# Reading the interface between a minibinder and RaiA

The target was the bacterial ribosome-associated translation inhibitor RaiA: MNIDITARNFTPSPKLKTLIHEKLNGLLKYDSNIMSSKVVLLKEGRAEKIELILKSNRANYITKCYSSVFEKTLMNAVDKIKVQIKKQNVSKNQLNNKNKPYEKVEESFLD

The starting design was a helical minibinder of 67 residues: SEEEDELREEILLKLFPIFDYYLDQGDKENAREVYRAIRIVAESAEDEDLKKFGMDMAEEFLEELQQ

Structure prediction before any mutation:
């Protein structure tokens, strides 16, 4: 996927940029149709905030997270995106099953 | 509301460096006032991530005041 990293008032380390690329590309296991992501990094005082905007043909996933360490904020933000992807999969299955009550399909919420 | 939480975030992010300033000056009285403001704003947040972050920071600031 295309990853656009914007940092406000600081320069993120190469290690942080690499970690962002690794964790965001890892989300393709949950939604292989994610085409692009925008990452906004804000450092202000003790706050290291991340905003994530991921665009997929299934949905747009948006979150913001806060902590005192970007690496922790990133992991939390990725976990929230995983939850949004899983909810999108559940909603799609519920819509498909609502009009066919005679068909029961065992649904798995595994990756 | 979401608009109110955007204001709460802005206030919290500005209050953190003000706390650090007063603590660095040895002005624990004013640092404690800033801690109280941080706690009030954080407790009022509707977004759970903002609330948790603000309350976690308030706890850290309180610990620093008690040193």
């Amino acid at each position: 996927m295309n990853i656009d990293i914007t940092a406000r008032n600081f320069t993120p380390s190469p290690k942080l940029k690499t970690l962002i690329h690794e964790k965001l590309n890892g989300l393709l296991k949950y939604d292989s149709n994610i085409m692009s992501s925008k990452v906004v990094l804000l450092k202000e005082g003790r706050a290291e905030k991340i905003e994530l905007i991921l665009k997929s043909n299934r949905a747009n996933y948006i979150t913001k997270c806060y902590s005192s360490v970007f690496e922790k904020t990133l992991m939390n933000a990725v976990d929230k995106i995983k939850v949004q992807i899983k909810k999108q999969n559940v909603s799609k299955n519920q819509l498909n099953n609502k009009n066919k009550p005679y068909e029961k399909v065992e649904e798995s919420f595994l990756d | 509301s979401e608009e109110e939480d955007e204001l709460r975030e802005e206030i919290l992010l500005k209050l953190f460096p003000i706390f650090d300033y007063y603590l660095d000056q040895g002005d624990k009285e004013n640092a404690r006032e800033v801690y109280r403001a941080i706690r009030i704003v954080a407790e009022s947040a509707e977004d759970e991530d903002l609330k948790k972050f603000g309350m976690d920071m308030a706890e850290e600031f309180l610990e620093e005041l008690q040193q």

The site lay on target strands bearing E44, A47, K49, Y66 and S67, together with R46 in a loop and K80 in a helix. The binder met it with helices 1 and 3, setting nonpolar side chains against the strands and acidic ones against the positive charges.

Nothing was measured in a laboratory: all structures and outcomes were computed predictions. Each mutant was made from and compared with the template, meaning the best design so far.

## Around target Y66 and K80

Under the L50F mutation, interaction with the target was predicted to be disfavoured. Binder L50, in helix 3, rested against target Y66, and phenylalanine did the same. The larger ring found no new partner, though the contacts did not explain why it fared worse.

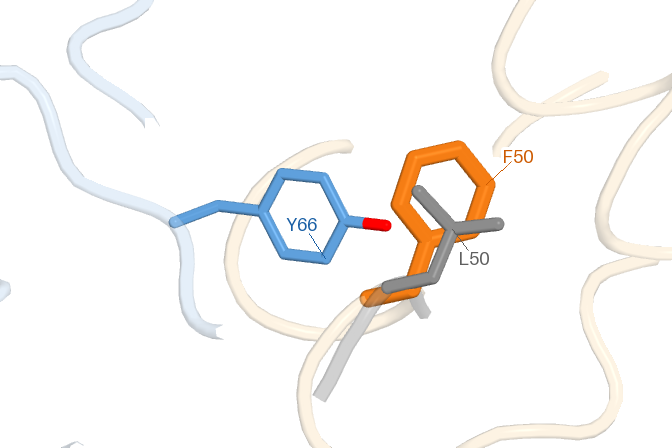
L50F beside target Y66, with the old side chain in gray, the new one in orange and the target in blue. Dashes in these pictures mark polar contacts in a single prediction; a bond that most other predictions lack is treated as absent in the text.

F53D was expected to weaken the complex. Binder F53, also in helix 3, covered target A47, Y66 and S67, whereas the mutant could not be placed reliably. Aspartate probably lost nonpolar contact while adding a charge that is costly to shield from water.

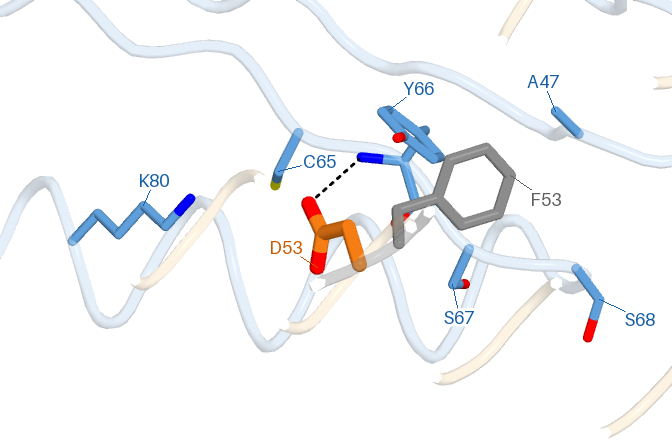
F53D with target A47, C65, Y66, S67, S68 and K80.

Modelling E9I, L13F and F19L together gave severely impaired binding. In helix 1, binder E9 had formed a salt bridge with target K49 and a hydrogen bond to target Y66, while L13 met target E44 and F19 grazed target R46. The mutant's position was uncertain, and this result could not single out a cause.

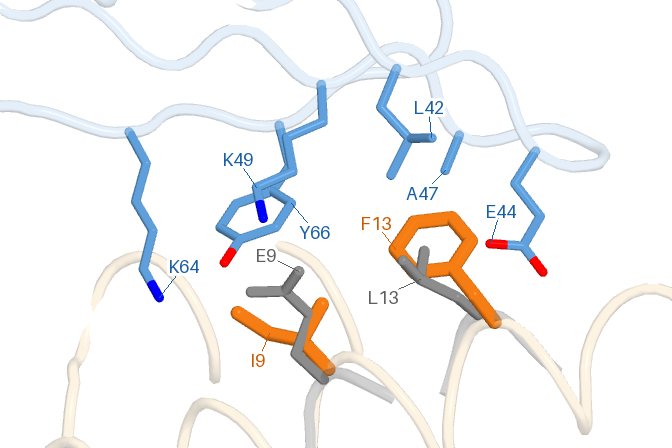
L13F and E9I overlaid on the template's pose, with target L42, E44, A47, K49, K64 and Y66.

Against the template, D49W was predicted to bind far worse. Binder D49, in helix 3, had made a salt bridge with target K80. Bulky, neutral tryptophan cannot supply that pairing, which may be why no dependable arrangement emerged.

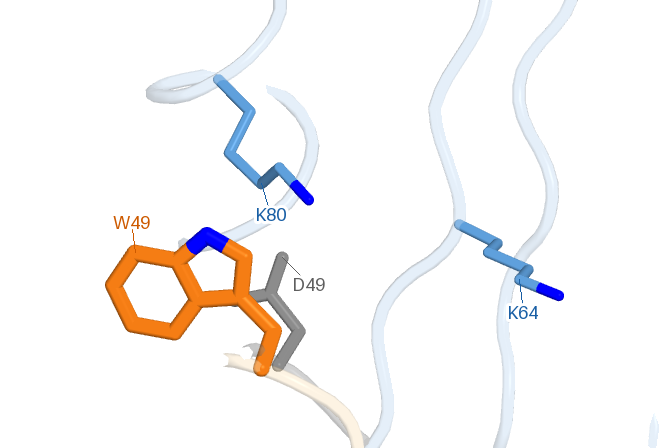
D49W overlaid on the template's pose, near target K64 and K80.

F53N seemed to hurt modelled binding badly. The ring that had covered target A47, Y66 and S67 was gone, and the docking became uncertain. Because asparagine is neutral, unwanted charge could not be the whole problem at this position.

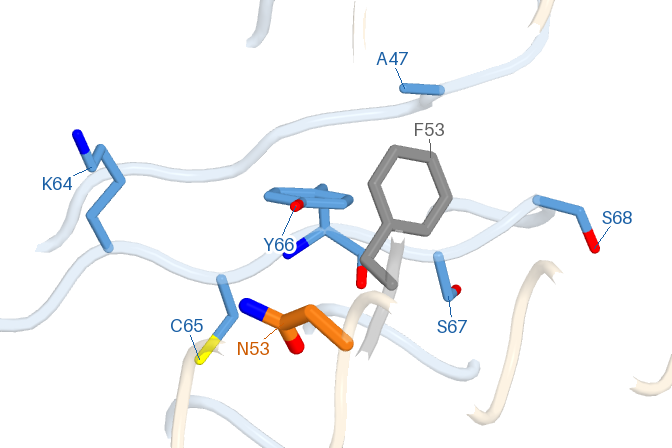
F53N among target A47, K64, C65, Y66, S67 and S68.

With F53A, the computed interaction was disfavoured. Alanine is nonpolar but presumably too short to span the same patch, and this mutant also lacked a reliable placement. The replacements together suggested that binder position 53 needed a large hydrophobic surface.

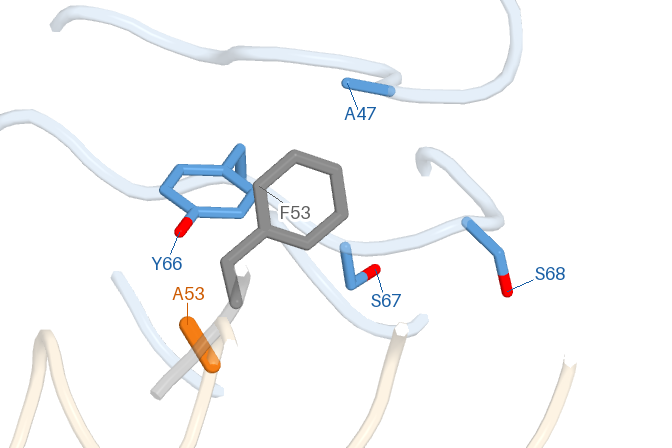
F53A facing target A47, Y66, S67 and S68.

## Helix 1 opposite target K49

L13F alone was expected to strengthen the complex, and it became the template. Where leucine had met only target E44, phenylalanine also reached target L42, A47, K49 and Y66. The ring probably filled spare room, helped by the hydrocarbon stems that even charged residues offer. Its success pointed to E9I, F19L or the combination as the trouble in the earlier triple mutant.

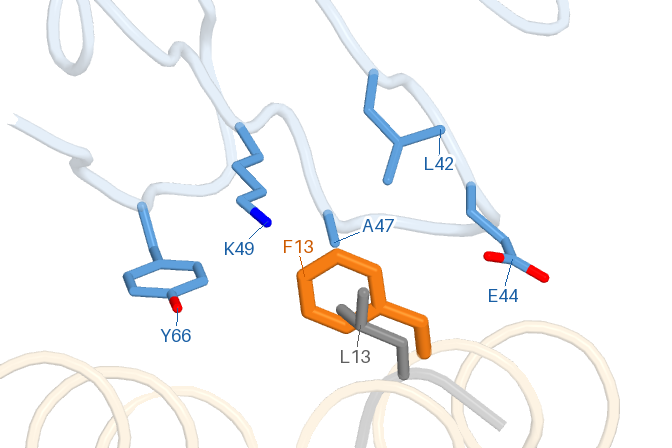
L13F among target L42, E44, A47, K49 and Y66.

The prediction for E9R was greatly impaired binding. Binder E9 had lain against target K49 and Y66, making a polar bond to each, while the mutant found no convincing position. Reversing the charge likely turned attraction to the lysine into repulsion.

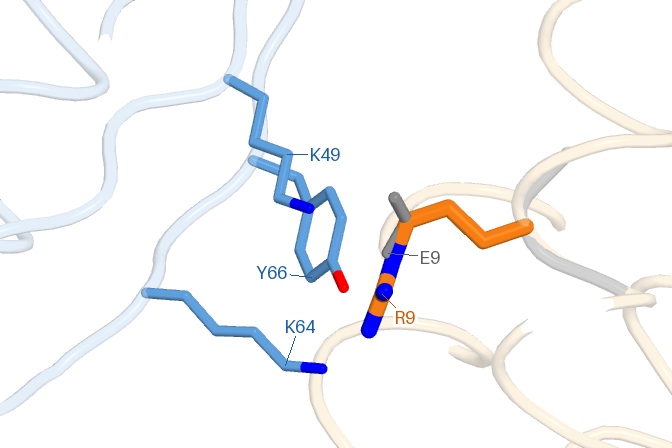
E9R superimposed on the template's pose, with target K49, K64 and Y66.

Compared with the template, F13W bound far worse in the calculation. Phenylalanine had fitted among target L42, E44, A47, K49 and Y66, but tryptophan's contacts could not be assigned with confidence. Its double ring may have been too large for that space.

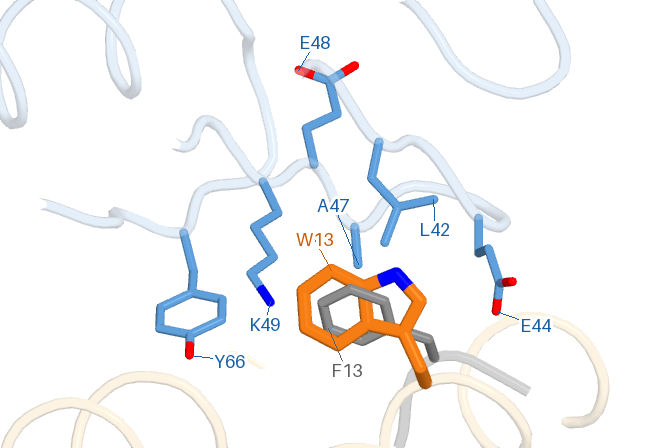
F13W with target L42, E44, A47, E48, K49 and Y66.

E9K appeared to damage predicted binding heavily, leaving the binder's placement unresolved. Lysine could neither pair with target K49 nor accept a hydrogen bond from target Y66. As with arginine, positive charge seemed poorly suited here.

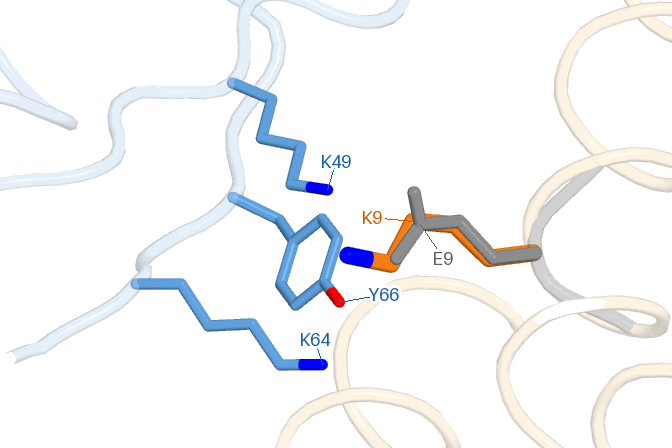
E9K superimposed on the template's pose, with target K49, K64 and Y66.

Under E9P, the modelled interaction was strongly disfavoured. The carboxylate that had engaged target K49 and Y66 was removed, and no trustworthy complex resulted. Proline may also have distorted helix 1, although losing the acid was common to every replacement at this position.

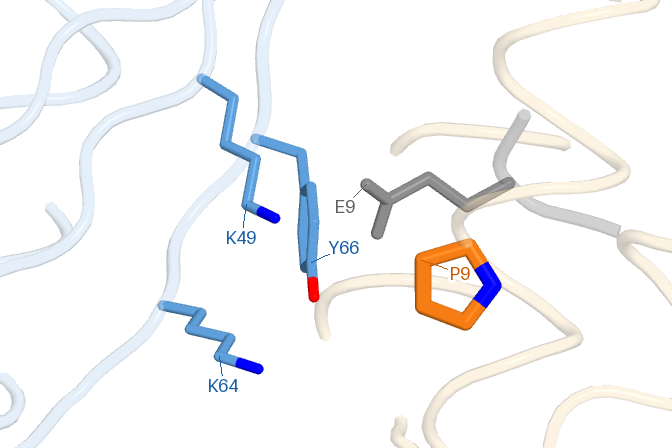
E9P near target K49, K64 and Y66.

## The target's R46 loop and nearby strands

D20M, L50R and E64N together were expected to weaken the complex greatly. Binder D20 in helix 1 and E64 in helix 3 had both formed salt bridges with target R46, while binder L50 leaned on target Y66. The mutant's docking was unclear. Losing both acids and charging a nonpolar contact were plausible causes, but their effects could not be separated.

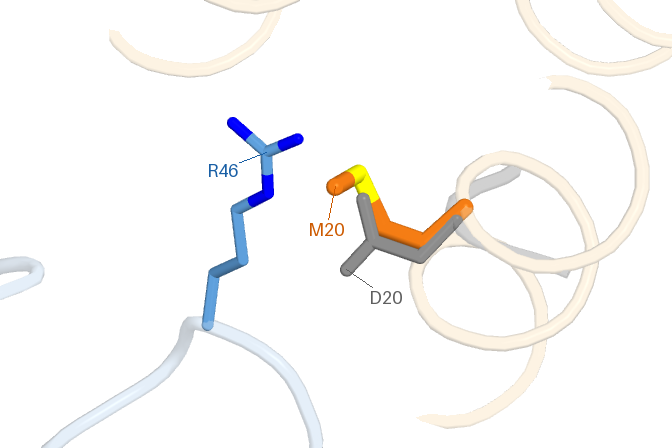
D20M laid over the template's pose, beside target R46.

Modelling F13Y returned sharply impaired binding. Tyrosine kept contact with target L42, E44 and A47 but lost target K49 and Y66, and a salt bridge between binder K14 and target E44 also disappeared. Accommodating a single extra hydroxyl may have been enough to shift the fit.

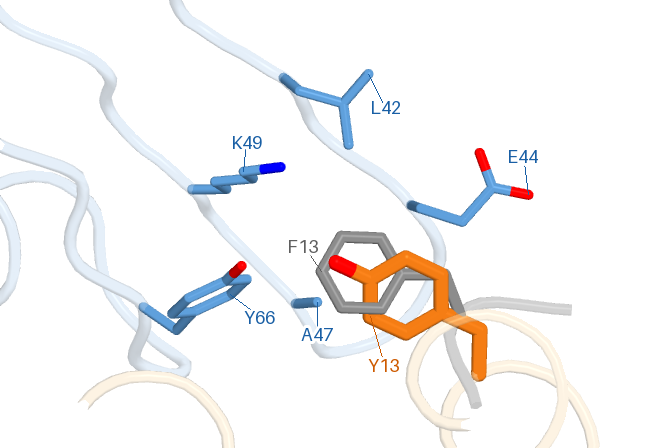
F13Y with target L42, E44, A47, K49 and Y66.

Relative to the template, the combination of F13I, D20A and L50F was predicted to bind far worse. It removed the ring beside target K49 and an acid paired with target R46, and enlarged a side chain touching target Y66. No reliable arrangement remained. L50F had been unfavourable alone, but any of the three could have contributed.

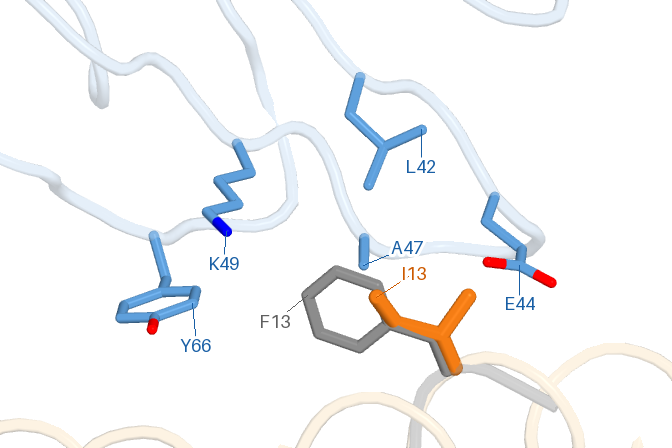
F13I laid over the template's pose, with target L42, E44, A47, K49 and Y66.

P17D seemed to help computed binding and was carried into the template. Binder P17, in helix 1, had sat against target G45, which aspartate only brushed. Binder F13 also lost contact with target L42, binder F16 with target A47, and binder K14 its salt bridge with target E44. These losses did not explain the gain. One possibility was a more regular helix, since proline lacks the backbone hydrogen used in helical bonding.

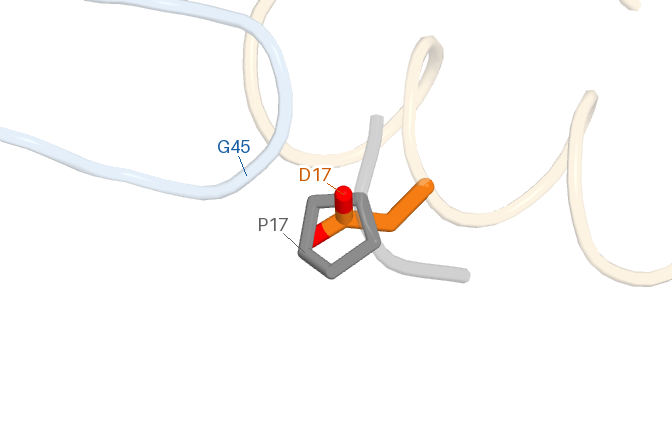
P17D next to target G45.

## Helix 3 and the binder's surrounding framework

With D49E, M57E and L65I, all in helix 3, interaction was predicted to be disfavoured. Binder E49 kept the aspartate's contact with target Y66 and salt bridge to target K80, and added close contact with that lysine. Binder M57 had lain along target R46, whereas glutamate merely skimmed target R46 and S68. Binder position 65 had no consistent partner either way, and binder D20 gained packing against target R46. Losing methionine's nonpolar surface may have outweighed the gains, but no mutation was isolated.

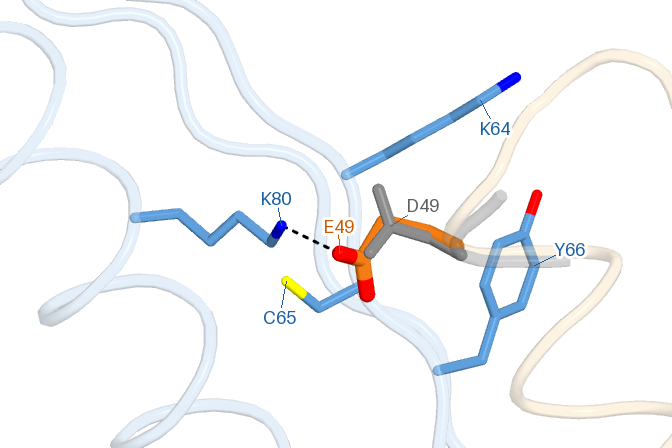
D49E with target K64, C65, Y66 and K80.

Y21A, S44A and D49E together were expected to strengthen the complex, and all three entered the template. Binder positions 21 in helix 1 and 44 in helix 2 made no lasting target contact before or after. Binder E49 again nestled against target K80 while retaining the salt bridge and the contact with target Y66. Glutamate's longer reach or alanine's preference for helices could have helped, so the credit belonged to the set.

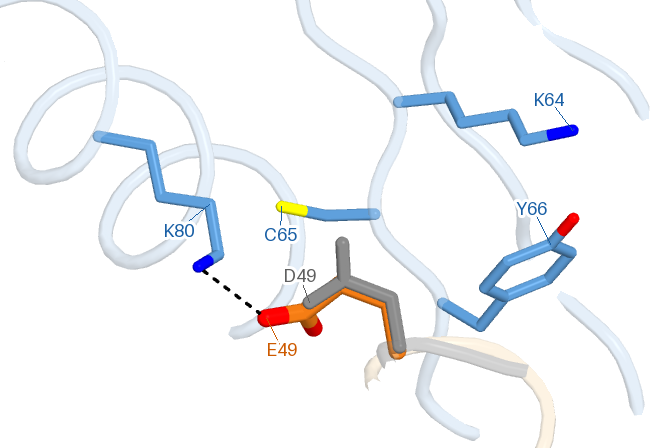
D49E beside target K64, C65, Y66 and K80.

The calculation for D47L showed severely impaired binding. Binder D47, in a loop, had made only glancing contact with target K64 and Y66, yet the mutant could not be positioned with confidence. Such light contacts did not account for the loss. Aspartate may instead have stabilised the turn into helix 3.

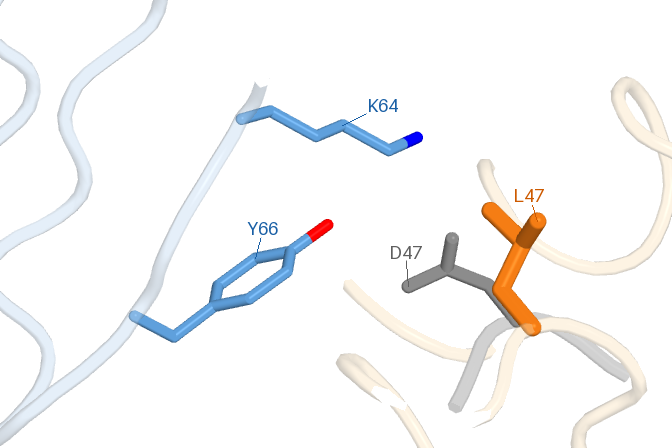
D47L overlaid on the template's pose, near target K64 and Y66.

## The interface as a whole

The best design carried L13F, P17D, Y21A, S44A and D49E, and was predicted to bind far better than the start, with a confidently modelled interface. Binder F13 touched target L42, E44, A47 and Y66 in this complex, while binder D17 sat near the like charge of target E44, a possible liability.

Its sequence was: SEEEDELREEILFKLFDIFDAYLDQGDKENAREVYRAIRIVAEAAEDEELKKFGMDMAEEFLEELQQ

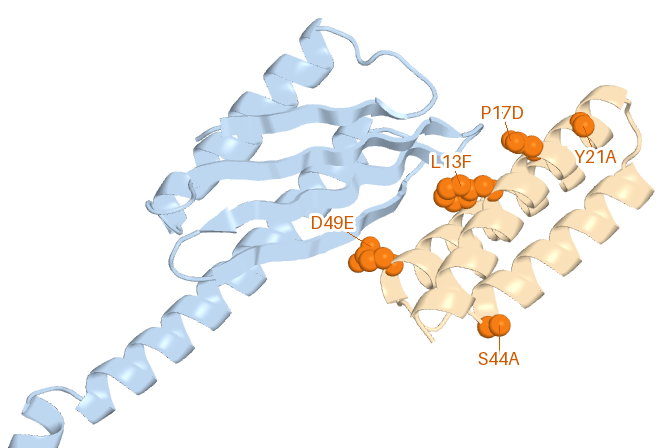
The final complex, with the target in pale blue, the binder in pale orange and side chains changed from the start as orange spheres.

The predictions favoured phenylalanine at binder positions 13 and 53, both covering target A47 and Y66, with leucine at binder position 50 alongside. Acids surrounded this centre: binder E9 paired with target K49, binder E49 with target K80, and binder D20 and E64 with target R46. Binder M57 and F61 gave that arginine nonpolar support, although none of its partners in this interface was tested alone. Aspartate was preferred to proline at binder position 17 and to leucine at 47.

The changes to avoid in the binder, by these predictions, were positive charge or proline at 9, tyrosine or tryptophan at 13, tryptophan at 49, phenylalanine at 50, and small or polar side chains at 53. In the models, RaiA favoured closely fitted hydrophobic rings bordered by acids within reach of its lysines and arginine.